The target is a HEAT repeat domain-containing protein from Methanomicrobiales.

Target sequence: MSLTEVYQMKDAGDVTGLLTALDNRDEYVRRAAVVALSGFPGQQVSEVLERLQFDDPVALVRTAASLAYARVTASLHQKEGR

Starting binder sequence: SEKALEKEFDRLIEEAKDSERKLMRVLRLLTRNRKKLSPEVFLDLTKKIVKARIEYHKRQAAAQ

All structures and effects described here come from computation, and none has been measured by experiment.

## Trial 1: R28A, V50T

Binder R28 rests against target F54, and binder V50 against target T63 and L67. The R28A/V50T form is predicted to perform far worse than the parent sequence, here the starting design. No reliable complex emerges. Alanine removes most of the chain covering F54, and threonine puts a hydroxyl beside a leucine, so either mutation could be responsible.

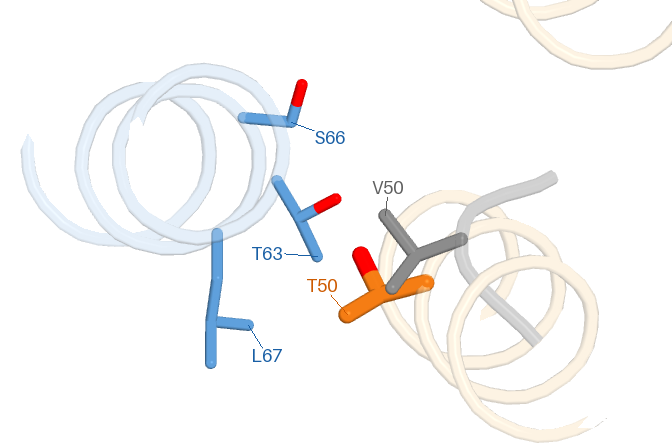
Binder V50T near target T63, S66 and L67, with the old side chain in gray, the new one in orange and target residues in blue. The close-ups each come from a single predicted structure, whose polar contacts are dashed; the text follows the consensus of the predictions, so the two can differ.

## Trial 2: L37F

Binder L37 lies in a loop and has no lasting contact with the target. With L37F, the binder is expected to bind about as tightly as before. The phenylalanine finds no partner either, which probably explains the indifference. The parent stays.

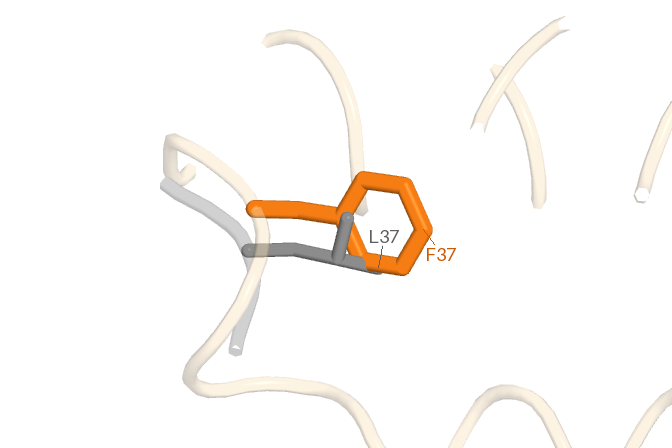
Binder L37F, with no target residue near enough to draw.

## Trial 3: A4E

Binder A4 is in helix 1, off the interface. The predicted affinity with A4E is essentially unaltered. The glutamate is also out of contact, so its charge presumably matters little. It is not kept.

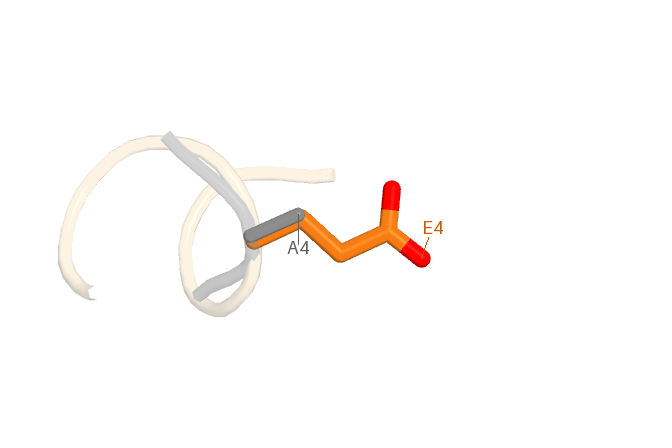
Binder A4E, with no target residue within drawing range.

## Trial 4: R28K, L43M

Binder R28 touches target F54, and binder L43 touches target A70. The paired change is computed to be roughly neutral for binding. K28 still lies against F54, while M43 keeps A70 and also reaches target R71. Both mutations preserve a long aliphatic stretch, which may be what these sites need. Neither is carried forward.

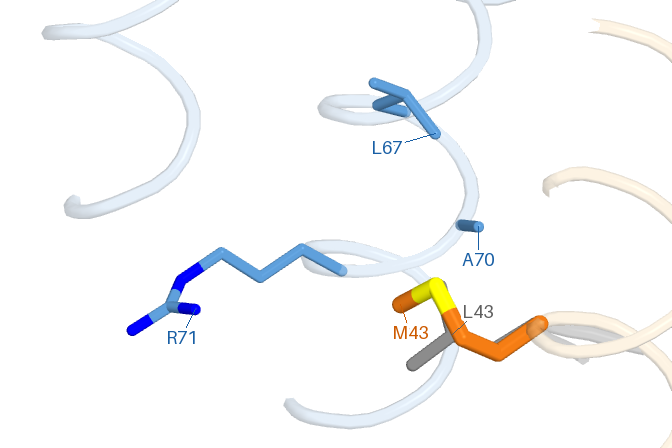
Binder L43M beside target L67, A70 and R71.

## Trial 5: E20K, R28K, K47R

Binder E20 forms a salt bridge with target R62, binder R28 contacts target F54, and binder K47 grazes target L67. This form is predicted to perform worse than the parent, and its placement on the target is uncertain. Since R28K was tolerated in trial 4, suspicion falls mainly on E20K, which sets a positive charge opposite R62. K47R may also contribute.

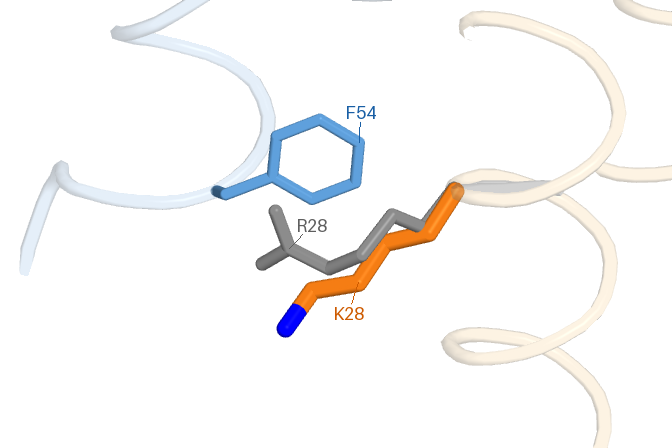
Binder R28K beside target F54.

## Trial 6: T46Q

Binder T46, in helix 3, sits against target S66 and A70. With T46Q, the binder is expected to bind less tightly. The model settles on no dependable arrangement. Such small target residues let a helix approach closely, probably leaving too little room for glutamine.

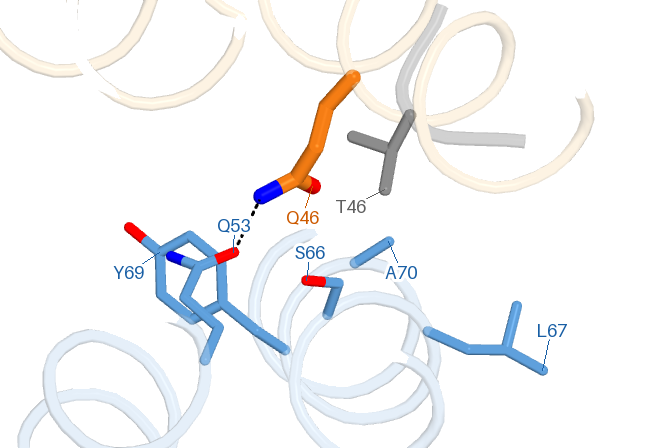
Binder T46Q among target Q53, S66, L67, Y69 and A70.

## Trial 7: R32K, V50A, R53Q

Binder R32 has no regular partner, and binder V50 contacts target T63 and L67. Binder R53 hydrogen-bonds to T63 but lies near the like charge of target R62. Predicted affinity is greatly improved, and this variant becomes the parent.

K32 remains out of contact, A50 keeps both of valine's partners, and binder Q53 rests on T63. Elsewhere, binder R34 gains target T73, binder K47 settles against target L67, and binder H57 meets target A59. Relief of the repulsion with R62 is a plausible cause, although the three mutations are not tested separately.

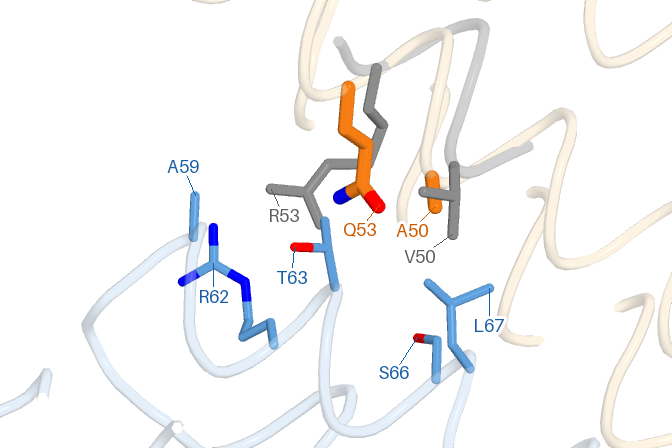
Binder V50A and R53Q facing target A59, R62, T63, S66 and L67.

## Trial 8: R25K, A50V

Binder R25 makes no persistent contact, while binder A50 touches target T63 and L67. The change is predicted to help binding greatly, and both mutations enter the parent. K25 stays off the target, and the restored V50 has the same partners as alanine. Valine probably fills that space more completely, though a contribution from R25K cannot be excluded. This suggests that trial 7 gained despite V50A.

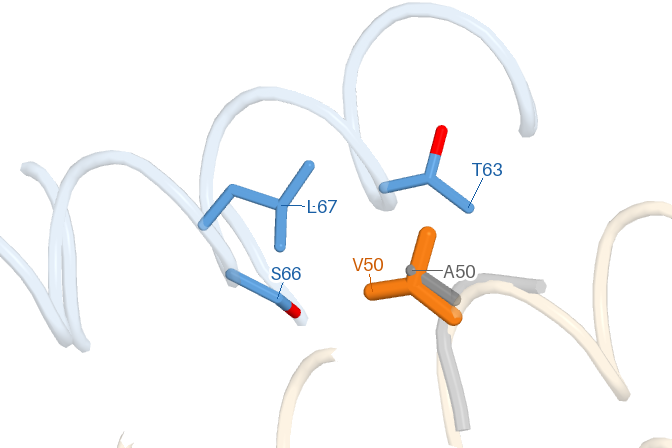
Binder A50V against target T63, S66 and L67.

## Trial 9: K47M

In the current parent, binder K47 lies near the positive charge of target R71. The K47M form is predicted to perform far worse than the parent. No trustworthy complex is obtained. Removing a like charge would ordinarily seem helpful, so the contacts do not explain this loss.

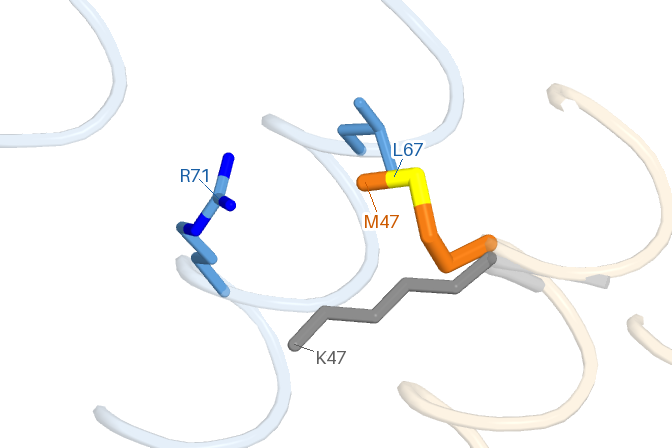
Binder K47M near target L67 and R71, with the variant laid onto the earlier design's pose.

## Trial 10: E20L, R28Y, T31V

Binder E20 pairs with target R62, binder R28 covers target F54, and binder T31 touches target E50 and Y69. With these mutations, the binder is expected to bind much less tightly, and its position is poorly defined. Leucine cannot form the salt bridge, tyrosine may crowd F54, and valine removes a hydroxyl near polar groups. Their shares of the loss cannot be separated.

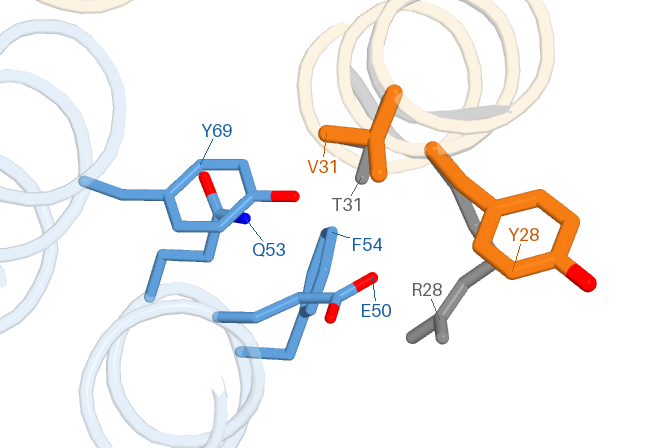
Binder T31V and R28Y near target E50, Q53, F54 and Y69, with the variant superimposed on the earlier design's pose.

## Trial 11: R28M, F42L

Binder R28 lies on target F54, and binder F42 on target Y69 and A70. Predicted affinity is severely compromised, with no convincing bound arrangement. Leucine offers Y69 less surface than an aromatic ring does, and methionine drops the charge that arginine and lysine share at position 28. Either could matter.

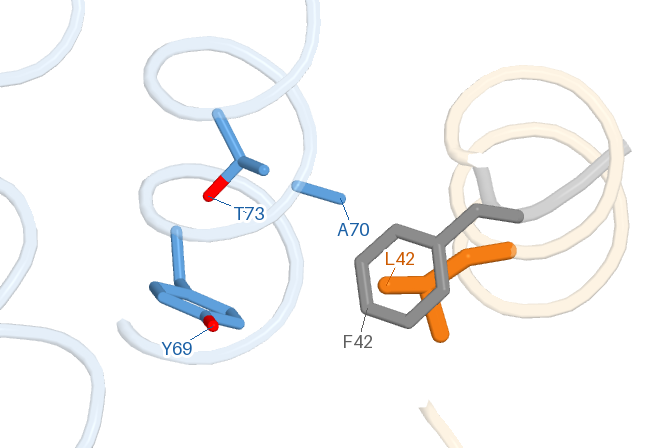
Binder F42L next to target Y69, A70 and T73.

## Trial 12: M24P, V50L

Binder M24 contacts target F54, and binder V50 contacts target T63 and L67. The change is computed to hurt binding badly. The complex cannot be modelled with confidence. Proline likely disrupts helix 2 by removing a backbone hydrogen bond, and leucine may overfill the site at 50, but neither effect is isolated.

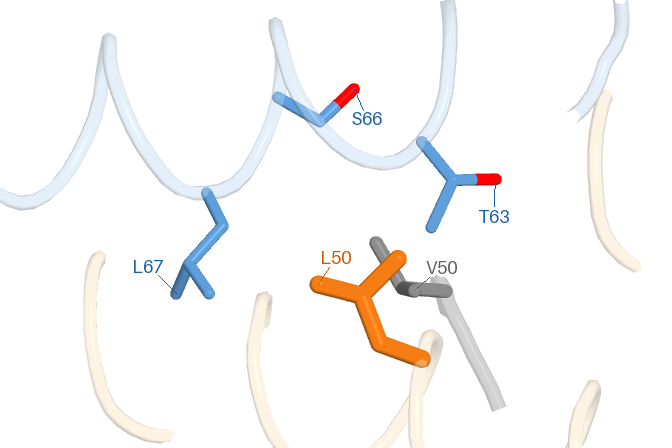
Binder V50L by target T63, S66 and L67.

## Trial 13: K35D, F42Q, K47E

Binder K35 has no stable contact, binder F42 rests on target Y69 and A70, and binder K47 is near target R71. This form is predicted to perform far worse than the parent.

D35 stays out of contact, Q42 only brushes target Y69 and T73, and E47 skims target L67 without pairing with R71. Binder R34 gives up its packing on Y69 and T73 and forms a salt bridge with target E50. Weakened packing around Y69 is a likely cause, and the new bridge apparently cannot compensate.

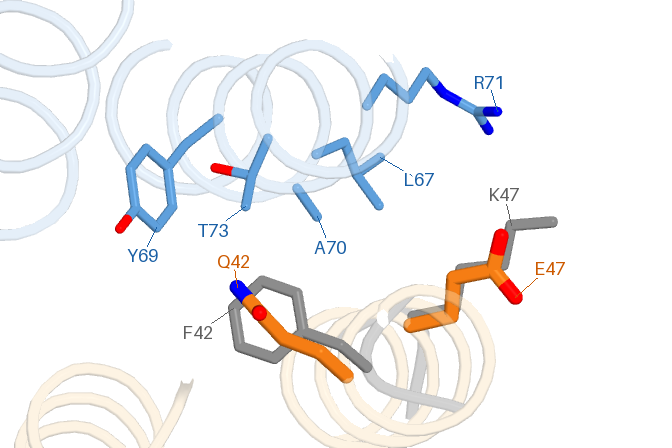
Binder F42Q and K47E facing target L67, Y69, A70, R71 and T73.

## Trial 14: L27M

Binder L27, in helix 2, touches target Q53 and F54. With L27M, the binder is expected to bind more tightly, and the mutation joins the parent. M27 retains only F54, while binder M24 now also reaches target R62. The flexible, unbranched methionine may let the helix settle more comfortably.

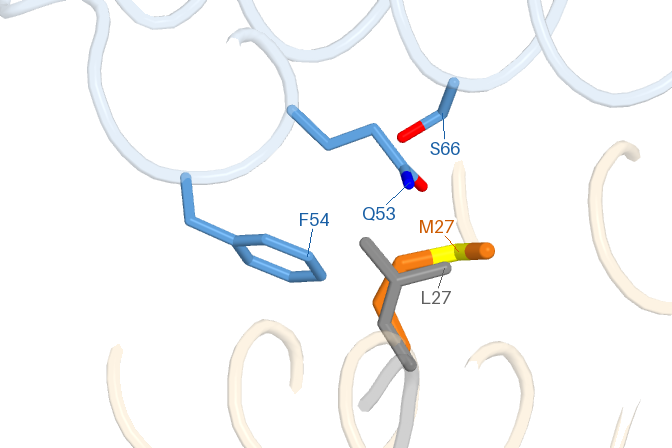
Binder L27M beside target Q53, F54 and S66.

## Trial 15: T46F

Binder T46 now fits against target S66, L67 and A70. Predicted affinity with T46F is sharply reduced, and no credible complex forms in the model. Both a polar and an aromatic replacement have now fared poorly here, which points to size as the constraint.

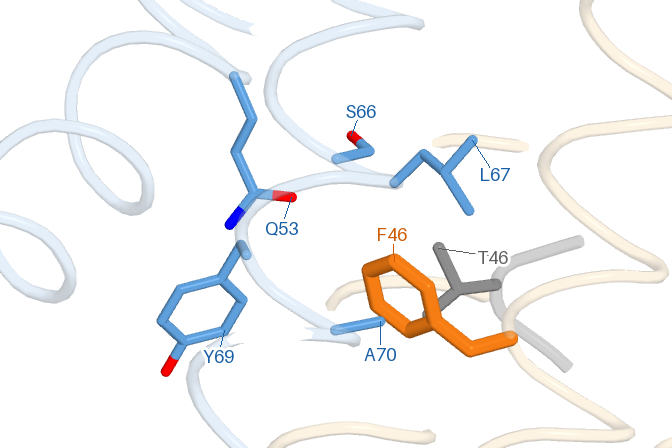
Binder T46F amid target Q53, S66, L67, Y69 and A70.

## Trial 16: E20Y, M27R, V50I

Binder E20 bridges to target R62, binder M27 contacts target F54, and binder V50 contacts target T63 and L67. The change is predicted to hurt binding severely, leaving the binder's placement unresolved. It removes the salt bridge, introduces charge at a hydrophobic contact and enlarges residue 50. Any of these could contribute.

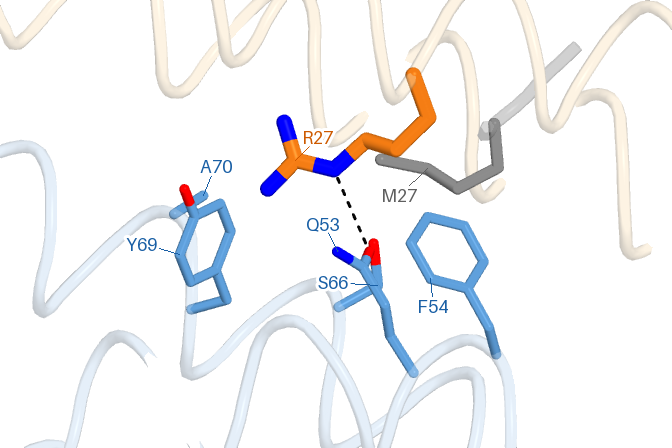
Binder M27R near target Q53, F54, S66, Y69 and A70.

## Trial 17: E20D, E40H, Q53H

Binder E20 pairs with target R62, binder E40 has no consistent partner, and binder Q53 touches target T63. This form is predicted to perform worse than the parent. D20 keeps the bridge, H53 keeps T63, H40 stays clear, and binder M27 gains target S66. The contacts give no obvious reason, though the shorter aspartate or more rigid histidine may fit less well.

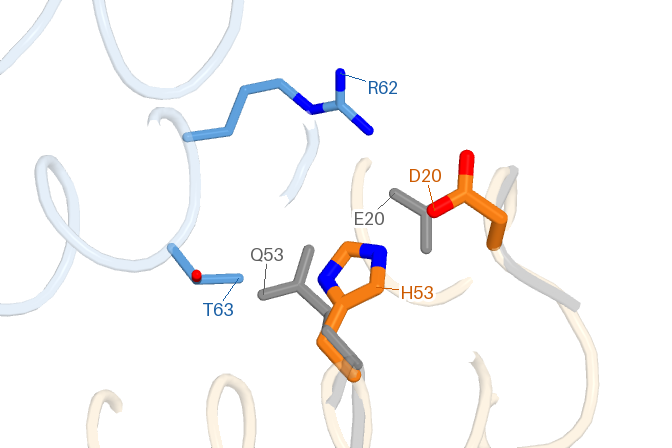
Binder E20D and Q53H opposite target R62 and T63.

## Trial 18: E20T

Binder E20, the partner of target R62, is mutated alone. With E20T, the binder is expected to bind less tightly. The short, neutral threonine makes no lasting contact with the target. This is the most direct evidence that the salt bridge contributes.

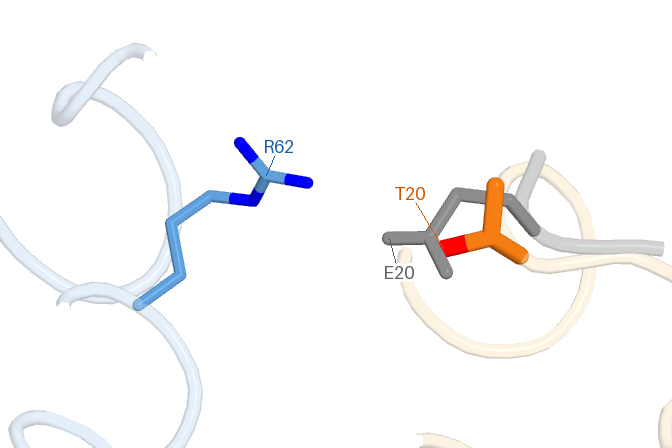
Binder E20T near target R62.

## The resulting design

The best design is the parent from trial 14, carrying R25K, L27M, R32K and R53Q. It is predicted to bind far better than the starting design, through a confidently modelled interface.

Final binder sequence: SEKALEKEFDRLIEEAKDSERKLMKVMRLLTKNRKKLSPEVFLDLTKKIVKAQIEYHKRQAAAQ

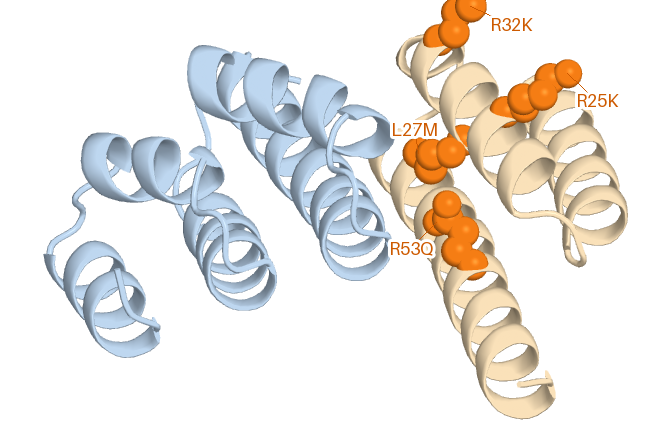
The whole final complex, with the target in pale blue, the binder in pale orange and side chains that differ from the start as orange spheres.

## What the predictions favor

On binder helix 2, the predictions favor glutamate at 20 opposite target R62, and methionine at 27 against target F54. Binder M24 and a long basic residue at 28 also cover F54. Target Y69 is surrounded by binder T31, R34 and F42; the aromatic ring at 42 appears worth keeping, although it was only replaced alongside other mutations.

On binder helix 3, the favored residues are a compact threonine at 46 against target S66, L67 and A70, valine at 50 against target T63 and L67, and neutral glutamine at 53 near target R62. Lysine is preferred at 47 for reasons that remain unclear, while 43 appears to accept leucine or methionine. Binder P39 and H57 mark the ends of this face, meeting target A74 and H77 at one end and A59 at the other.

The predictions argue against losing the acid at 20, placing positive charge near target R62, and adding bulk at 46. Less directly, they disfavor enlarging residue 50 or putting proline in helix 2. The single mutations tried away from the interface offer no predicted gain.